# A helical minibinder against a phage tail assembly chaperone

The target was a phage tail assembly chaperone from Lactobacillaceae, possibly a single domain of it, and the binder was an 81-residue minibinder.

Target sequence: MLKIKLNLLKIKRTILIKGGASNVVKIANLSKFANNVALNQLKLVDANTDDTASLINSSNTMIDSQDAFIGEVEKSLKEVFHLNKKEVDRVMDEVSVPDLMAFVNYVYGRMNGATDEDFEQAPKD

Starting binder: SSEERIDKVIESLEKKFKKELPKDLRPQLKKLLRVVKKLLKLAAENAKNEEEFEAGIPAIIEFAESAAYTFRVVRDAEKRQ

Backbone model:
């Protein structure tokens, strides 16, 4: 059992999740969606701003990857974290994409042996 | 005017990034802000009215903040190698 803090989701509690292979695979899959969003964000930043067609295409690709990631987060909140409908709806309505990505990074790290102390230091100094 | 609003959004993001993020990310953040500015200009050009333009700004800001977070994560990962 692994203790996961939900504060990045604006939920003031800690939950227990099983660290077995099924959840490891599900969280690894979720991390892949987050990585795809990050990749598309980096591509959009490097887009030629004088080429409007290319910029629009890169923006649409990034939006599609965000929608896919958000959908996968919602699925994982139910299947891995067993949040109730109220909690899931609140997270989907109130938590920003950057905070969802940070939460996935936190959980992925914890499942692979990182500690809470590895994440409680502000990476924003 | 939309140009004044865009300039204020960019200035606000730049101040936030300079305050919160490491100095070695500033070239990447400058590229990001250039793209963000273009996206804001496109939103202003395509909006039917000021209300529609204003409604589109939060999504572009969220993109900017998410991309800046990604730059930080990549930078921190590279420093561990």
């Amino acid at each position: 059992m692994l203790k996961i803090k939900l504060n990045l989701l604006k939920i003031k509690r800690t939950i227990l999740i099983k660290g077995g292979a099924s959840n490891v695979v599900k969280i690894a899959n979720l991390s892949k969606f987050a990585n795809n969003v990050a990749l598309n964000q980096l591509k959009l930043v490097d887009a030629n701003t004088d080429d409007t067609a290319s910029l629009i295409n890169s923006s649409n690709t990034m939006i599609d990857s965000q929608d896919a990631f958000i959908g996968e987060v919602e699925k994982s909140l139910k299947e891995v974290f067993h949040l109730n409908k109220k909690e899931v709806d609140r997270v989907m309505d109130e938590v920003s994409v950057p905070d969802l990505m940070a939460f996935v990074n936190y959980v992925y790290g914890r499942m692979n042996g990182a500690t809470d102390e590895d994440f409680e230091q502000a990476p924003k100094d | 005017s939309s140009e004044e609003r865009i300039d204020k959004v960019i200035e606000s993001l730049e101040k936030k990034f300079k305050k919160e993020l490491p100095k070695d990310l500033r070239p990447q953040l400058k590229k990001l802000l250039r793209v963000v500015k273009k996206l804001l200009k496109l939103a202003a050009e395509n909006a039917k009215n000021e209300e529609e333009f204003e409604a589109g700004i939060p999504a572009i800001i969220e993109f900017a903040e998410s991309a800046a977070y990604t730059f930080r994560v990549v930078r921190d990962a590279e420093k561990r190698q």

Two binder helices lay against a largely helical site. From helix 2, Lys31, Leu32 and Val35 gathered around target Val45, while Lys38 and Leu39 met target Leu55. From helix 3, Phe63 rested against target Gln41, Leu44 and Met62, and Thr70 and Phe71 covered target Leu42. Binder Glu62, Ser66 and Tyr69 faced the target stretch from Val97 to Ala102.

The effect of every swap was inferred from predicted structures, so both structures and outcomes were computed rather than measured. Each candidate was compared with the parent sequence, the best design up to that point.

## 1. L42F + Y69F

L42F + Y69F was classified as reducing predicted affinity. Binder Leu42 had grazed target Thr52 and Leu55, and Tyr69 had lain against target Met101 and Ala102. One swap added bulk and the other removed a hydroxyl. The candidate could not be placed reliably, and either change could have been responsible.

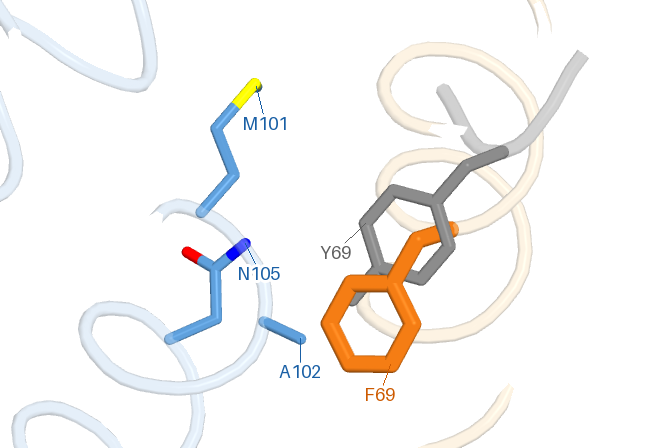
Y69F beside target Met101, Ala102 and Asn105, with the old side chain gray, the new one orange and target residues blue. The close-ups each come from a single predicted structure, whose polar contacts are dashed; the text counts only contacts that most of the models share.

## 2. F63Y

For F63Y, the computed verdict was highly beneficial. The ring kept its contacts with target Gln41, Leu44 and Met62, and the tyrosine added hydrogen bonds to the backbone of Gln41 and Val45. A hydroxyl costs energy to take out of water, but here it found polar partners without sacrificing packing, which probably explained the gain. This candidate became the parent sequence.

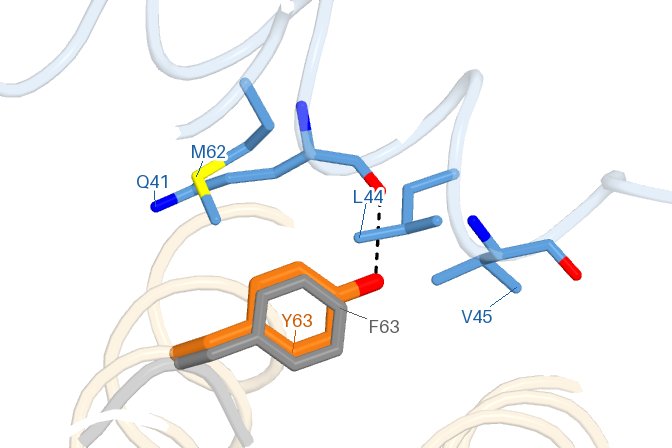
F63Y among target Gln41, Leu44, Val45 and Met62.

## 3. K31V

The predicted binding of K31V fell far short of the parent sequence. In the parent, Lys31 on helix 2 lay against target Val45 and Asp46 and formed a salt bridge with the latter. Valine is short, uncharged and less comfortable in a helix. No dependable pose emerged, plausibly because the charge pair could no longer form.

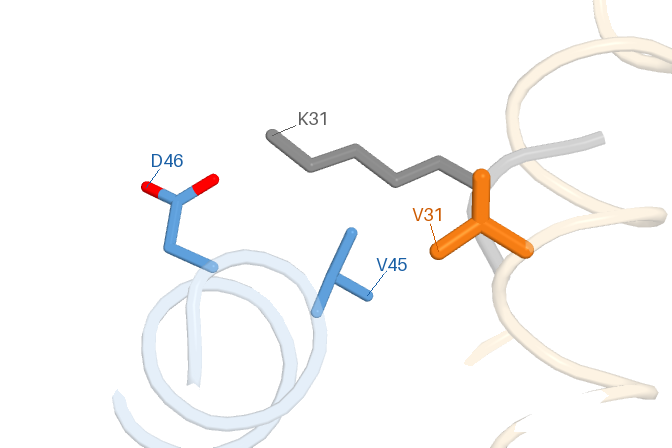
K31V near target Val45 and Asp46.

## 4. E20L + L42Q

Against the parent sequence, E20L + L42Q was predicted to be much weaker. Glu20, on helix 1, had no stable target contact, whereas binder Leu42 sat against target Thr52 and Leu55. A polar amide may have suited that patch poorly, but the placement was uncertain and the two swaps could not be separated.

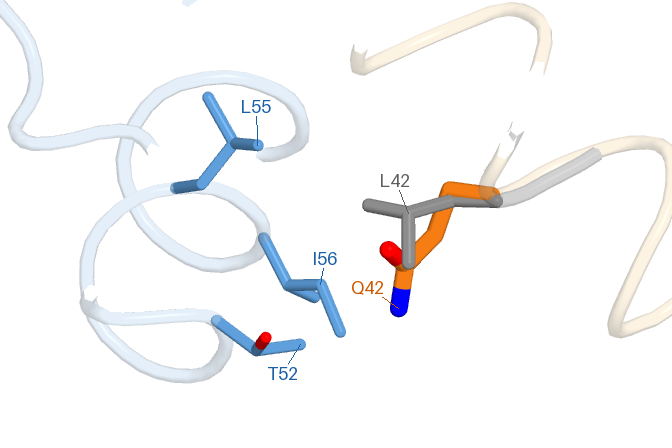
L42Q, overlaid on the parent's pose, with target Thr52, Leu55 and Ile56.

## 5. T70I + R72L

Carrying T70I + R72L, the binder was expected to bind far more weakly. Thr70 had touched target Ala38 and Leu42 and hydrogen-bonded to Gln41, while Arg72 had no regular partner on the target. Isoleucine keeps threonine's branching but lacks its hydroxyl. Losing the hydrogen bond was a possible cause, though the complex was too uncertain to confirm it.

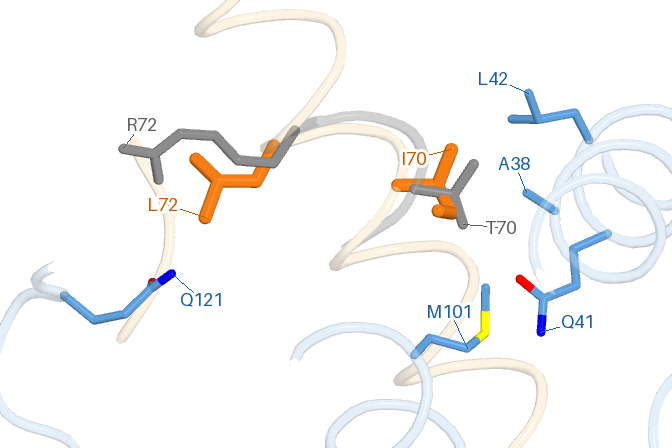
T70I + R72L with target Ala38, Gln41, Leu42 and Met101.

## 6. E62D + A67P + F71A + R72F

The candidate E62D + A67P + F71A + R72F was classed as sharply lowering predicted affinity, and its position was unresolved. Glu62 had hydrogen-bonded to the backbone of target Val97, Ala67 had touched Gln41, and Phe71 had covered target Leu42 and Val45. Besides shortening two of these side chains, the swaps put a proline inside helix 3, possibly distorting it.

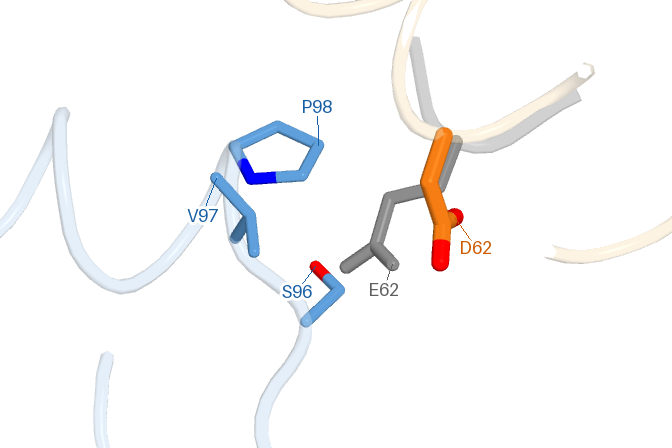
E62D, overlaid on the parent's pose, with target Ser96, Val97 and Pro98.

## 7. K31T + K38R + Y63I + R72G

The computed verdict on K31T + K38R + Y63I + R72G was severely detrimental. The swaps removed both the charge that paired with target Asp46 and the hydroxyl that reached the target backbone. They also altered Lys38, which had rested on target Thr49 and Leu55. No credible pose remained, and no single swap could be blamed.

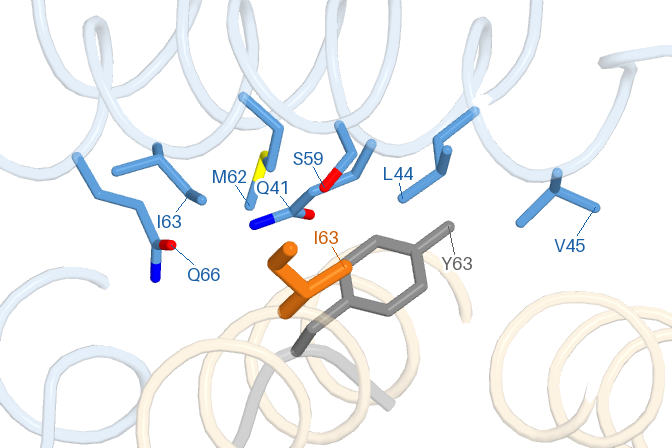
Y63I with target Gln41, Leu44, Val45 and Met62.

## 8. E20H + A67K

In predicted binding, E20H + A67K trailed the parent sequence badly. Glu20 lay outside the interface, but the methyl group of Ala67 sat directly against target Gln41. A long, charged lysine may have crowded that spot, although there was no trustworthy structure to show a clash.

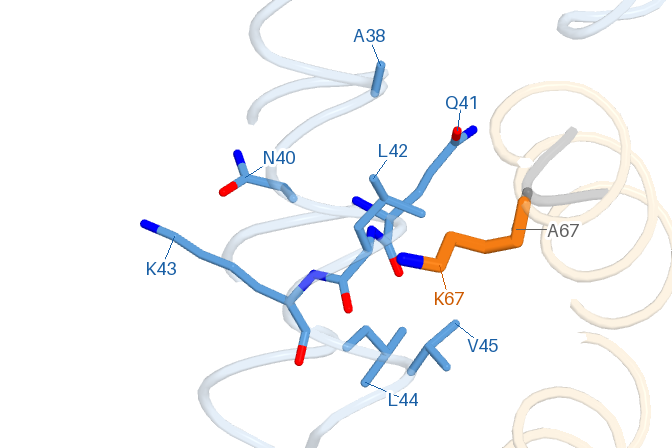
A67K, overlaid on the parent's pose, near target Gln41, Leu42 and Val45.

## 9. V35M + L42V + Y69L + F71W

Compared with the parent sequence, V35M + L42V + Y69L + F71W came out far weaker in the prediction. Val35 had fitted against target Leu44 and Val45, and the other three positions also touched the target. All four replacements were hydrophobic, yet the binder found no well-defined position, suggesting that shape mattered as well as nonpolar character.

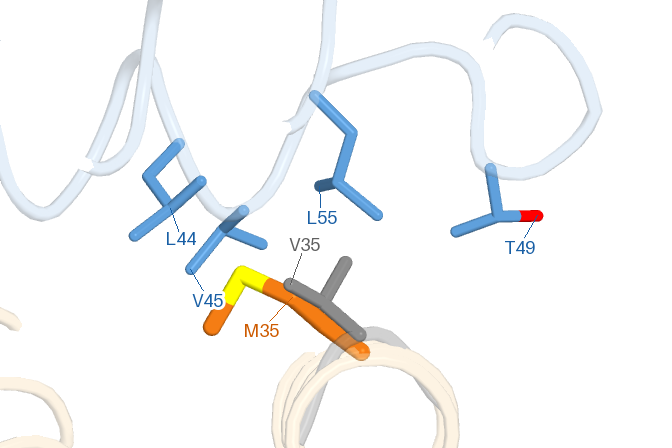
V35M, overlaid on the parent's pose, with target Leu44, Val45, Thr49 and Leu55.

## 10. L42A

With L42A, the binder was predicted to be much weaker than the parent sequence, and its placement became doubtful. Alanine favors helices but offers little reach toward target Thr52 and Leu55. This single swap suggested that binder Leu42 mattered, whether by covering that patch or by supporting the binder's own fold.

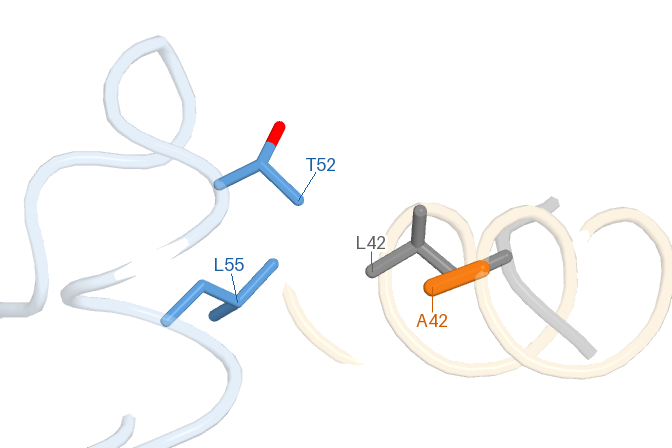
L42A opposite target Thr52 and Leu55.

## 11. L32K + E65S + A67E + R72P

L32K + E65S + A67E + R72P was classified as greatly reducing predicted affinity. Leu32 had contacted target Val45, Ala67 had met Gln41, and Glu65 had only brushed Pro98. Two nonpolar contact residues became charged, and helix 3 received a proline. Any of these might have accounted for the lack of a reliable pose.

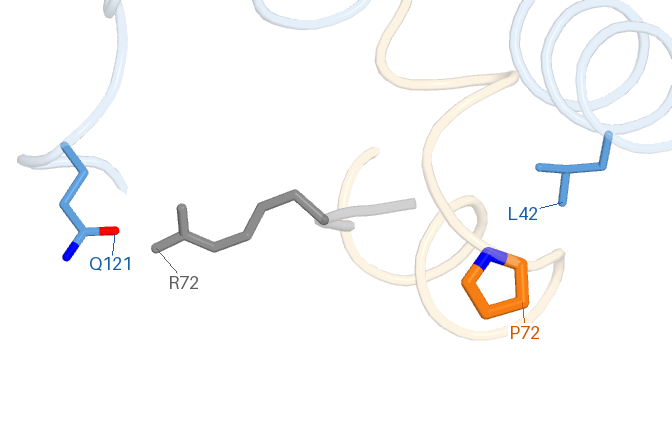
R72P, overlaid on the parent's pose, with target Leu42 and Gln121.

## 12. L32W + L39K + Y63N + T70L

Computation judged L32W + L39K + Y63N + T70L strongly detrimental and gave no settled arrangement. The swaps put a bulky ring by target Val45 and a charge by Leu55. They also removed the ring of binder Tyr63 and the hydroxyl that Thr70 offered target Gln41. With both contact helices altered, the cause could not be localized.

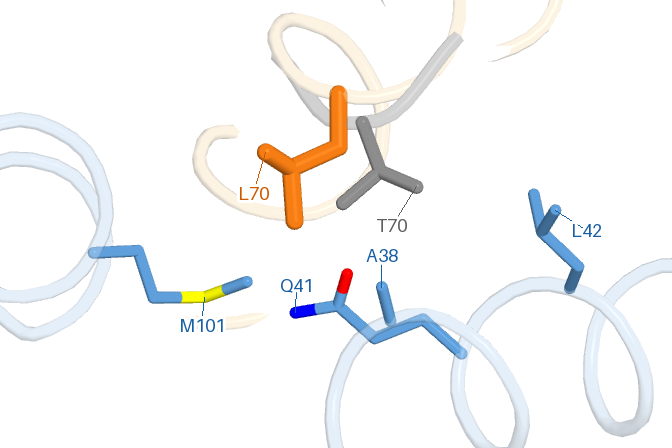
T70L with target Ala38, Gln41, Leu42 and Met101.

## 13. K31R + F71D

The modelled binding of K31R + F71D lagged far behind the parent sequence, with no convincing pose. Arginine could in principle still pair with target Asp46. Aspartate, however, brought a charge to where Phe71 had covered nonpolar target Leu42 and Val45. That made F71D the likelier culprit, without clearing K31R.

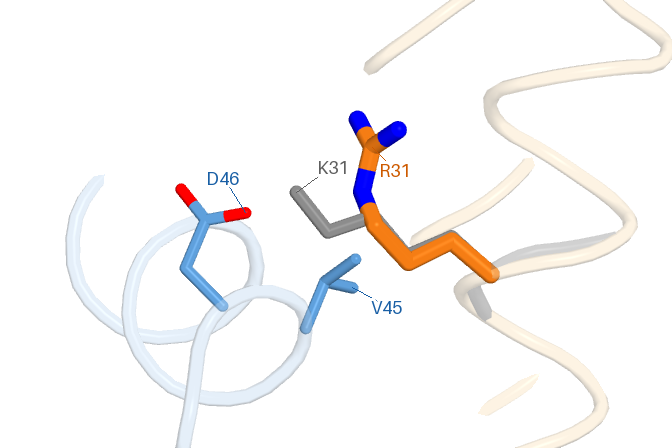
K31R, overlaid on the parent's pose, near target Val45 and Asp46.

## 14. R34K + Y69V

Set against the parent sequence, R34K + Y69V was predicted to be stronger. Arg34 had made no lasting target contact, and Lys34 only skimmed target Thr49. Val69 settled against target Pro98 instead of Met101 and Ala102, while binder Ala67 lost its contact with Gln41. A compact side chain may have suited the proline ring, but the contacts did not clearly explain the gain. Both swaps entered the parent sequence.

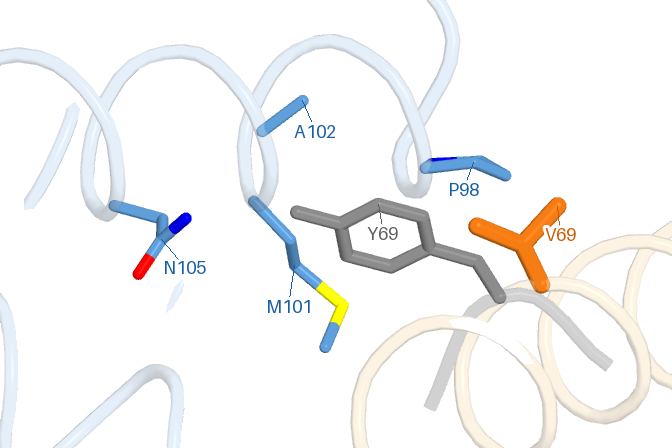
Y69V with target Pro98, Met101, Ala102 and Asn105.

## 15. E62F + R75Y

Carrying E62F + R75Y, the binder was expected to hold the target far less well. By now Glu62 made only a glancing contact with target Val97, and Arg75 had no consistent one. Two charged residues became aromatic and the pose turned uncertain, an effect those sparse contacts did not explain.

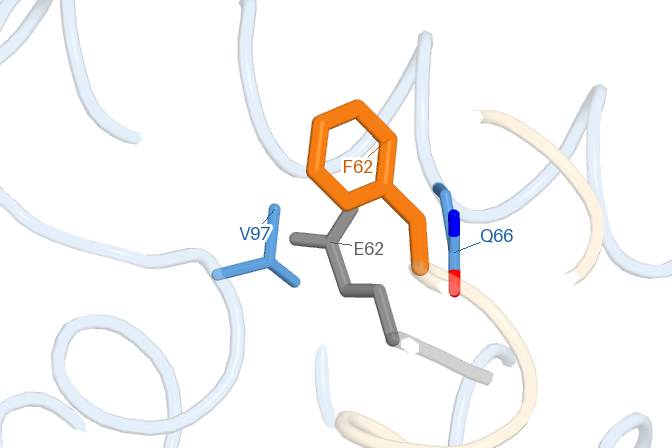
E62F near target Gln66 and Val97.

## 16. L39F + L42P + T70S + V74A

The candidate L39F + L42P + T70S + V74A was classed as heavily reducing predicted affinity and could not be positioned with confidence. Binder Leu39 and Leu42 had met target Leu55 and Thr52, respectively, and Val74 had brushed target Leu42. Serine kept the hydroxyl of Thr70 but dropped its methyl group. The proline in helix 2 was a prime suspect, though it was not tested alone.

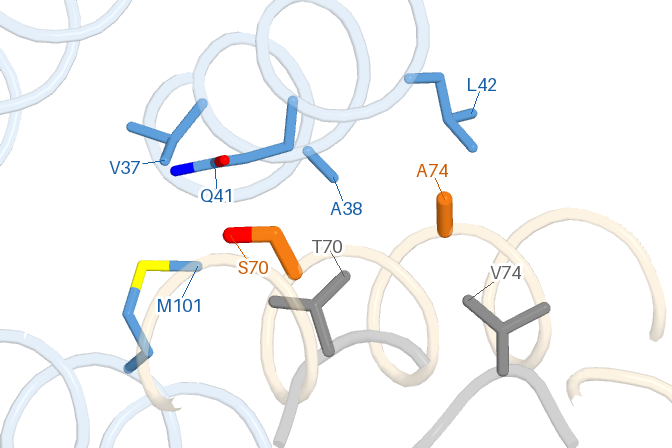
T70S + V74A with target Ala38, Gln41, Leu42 and Met101.

## 17. Y63F

For Y63F, the predicted verdict was highly detrimental. In this parent, Tyr63 hydrogen-bonded to the backbone of target Gln41 and lay against Gln41, Leu44 and Met62. Removing only its hydroxyl left the binder without a secure pose. The result mirrored candidate 2 and supported the inference that this group anchored the interface.

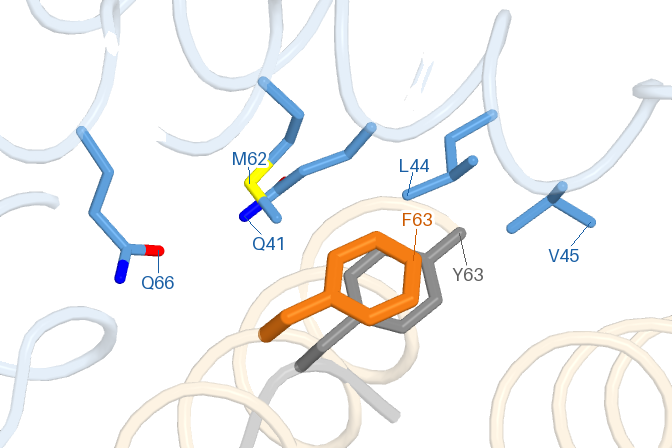
Y63F among target Gln41, Leu44, Val45 and Met62.

## 18. K31H + L39V

The predicted binding of K31H + L39V was far below that of the parent sequence, and the complex was poorly defined. Histidine is shorter than lysine and mostly neutral, so it probably could not sustain the salt bridge to target Asp46. Valine also had less reach than Leu39 toward target Leu55, and either loss could have contributed.

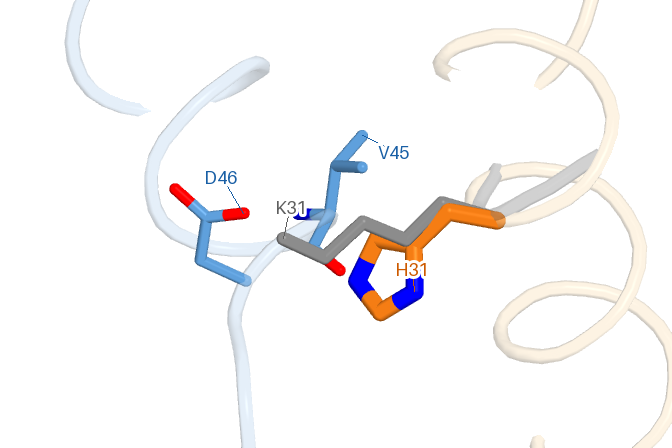
K31H, overlaid on the parent's pose, near target Val45 and Asp46.

## 19. E11A + L40M + A59G + F71L

Relative to the parent sequence, E11A + L40M + A59G + F71L was predicted to be stronger. Binder positions 11, 40 and 59 had no persistent target contact before or after. Leu71 kept the contact with target Leu42 but not with Val45, and binder Lys31 also drew away from Val45 while retaining its salt bridge. Leucine thus appeared an adequate substitute for the ring, but the contacts did not explain the gain or credit any one swap. All four were kept.

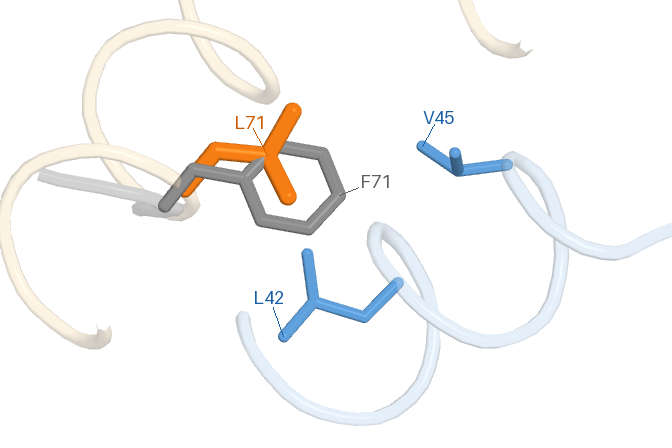
F71L beside target Leu42 and Val45.

## What the target wants from a binder

Candidate 19 was the best design overall, combining E11A + R34K + L40M + A59G + F63Y + Y69V + F71L. It had a confidently modelled interface and was predicted to bind far better than the starting design.

Final binder: SSEERIDKVIASLEKKFKKELPKDLRPQLKKLLKVVKKLMKLAAENAKNEEEFEAGIPGIIEYAESAAVTLRVVRDAEKRQ

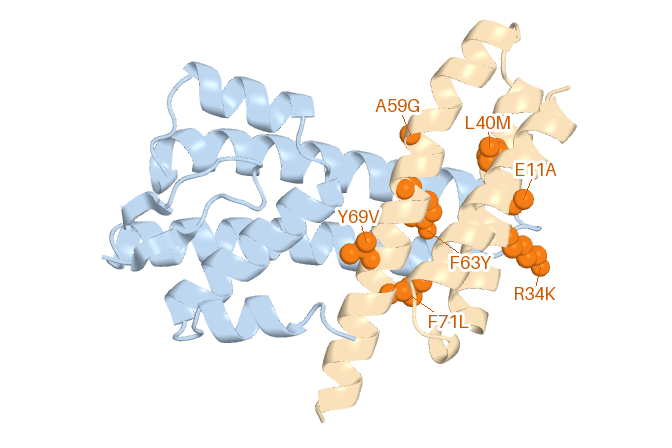
The whole final complex, with the target pale blue, the binder pale orange and side chains that differ from the start as orange spheres.

The predictions favored mostly nonpolar packing secured by a few well-placed polar groups. Single swaps gave the clearest support to three binder residues: Tyr63, whose ring met target Gln41, Leu44 and Met62 and which hydrogen-bonded to the target backbone; Lys31, paired with target Asp46; and Leu42, against target Thr52.

The other preferences were less certain, resting on combined swaps and the final structure. On helix 2, the favored design had aliphatic Leu32 and Val35 at target Val45, with Leu39 and Lys38 at target Leu55. On helix 3, it had the small hydroxyl-bearing Ser66 and Thr70 bonded to target Gln41, compact Val69 on target Pro98, and nonpolar Leu71 on target Leu42.

The predictions argued most directly against removing the hydroxyl of Tyr63, replacing Lys31 with a short neutral residue, or truncating binder Leu42. More tentatively, they disfavored prolines within the contact helices, new charges facing the target's nonpolar patches, and larger side chains at binder position 67.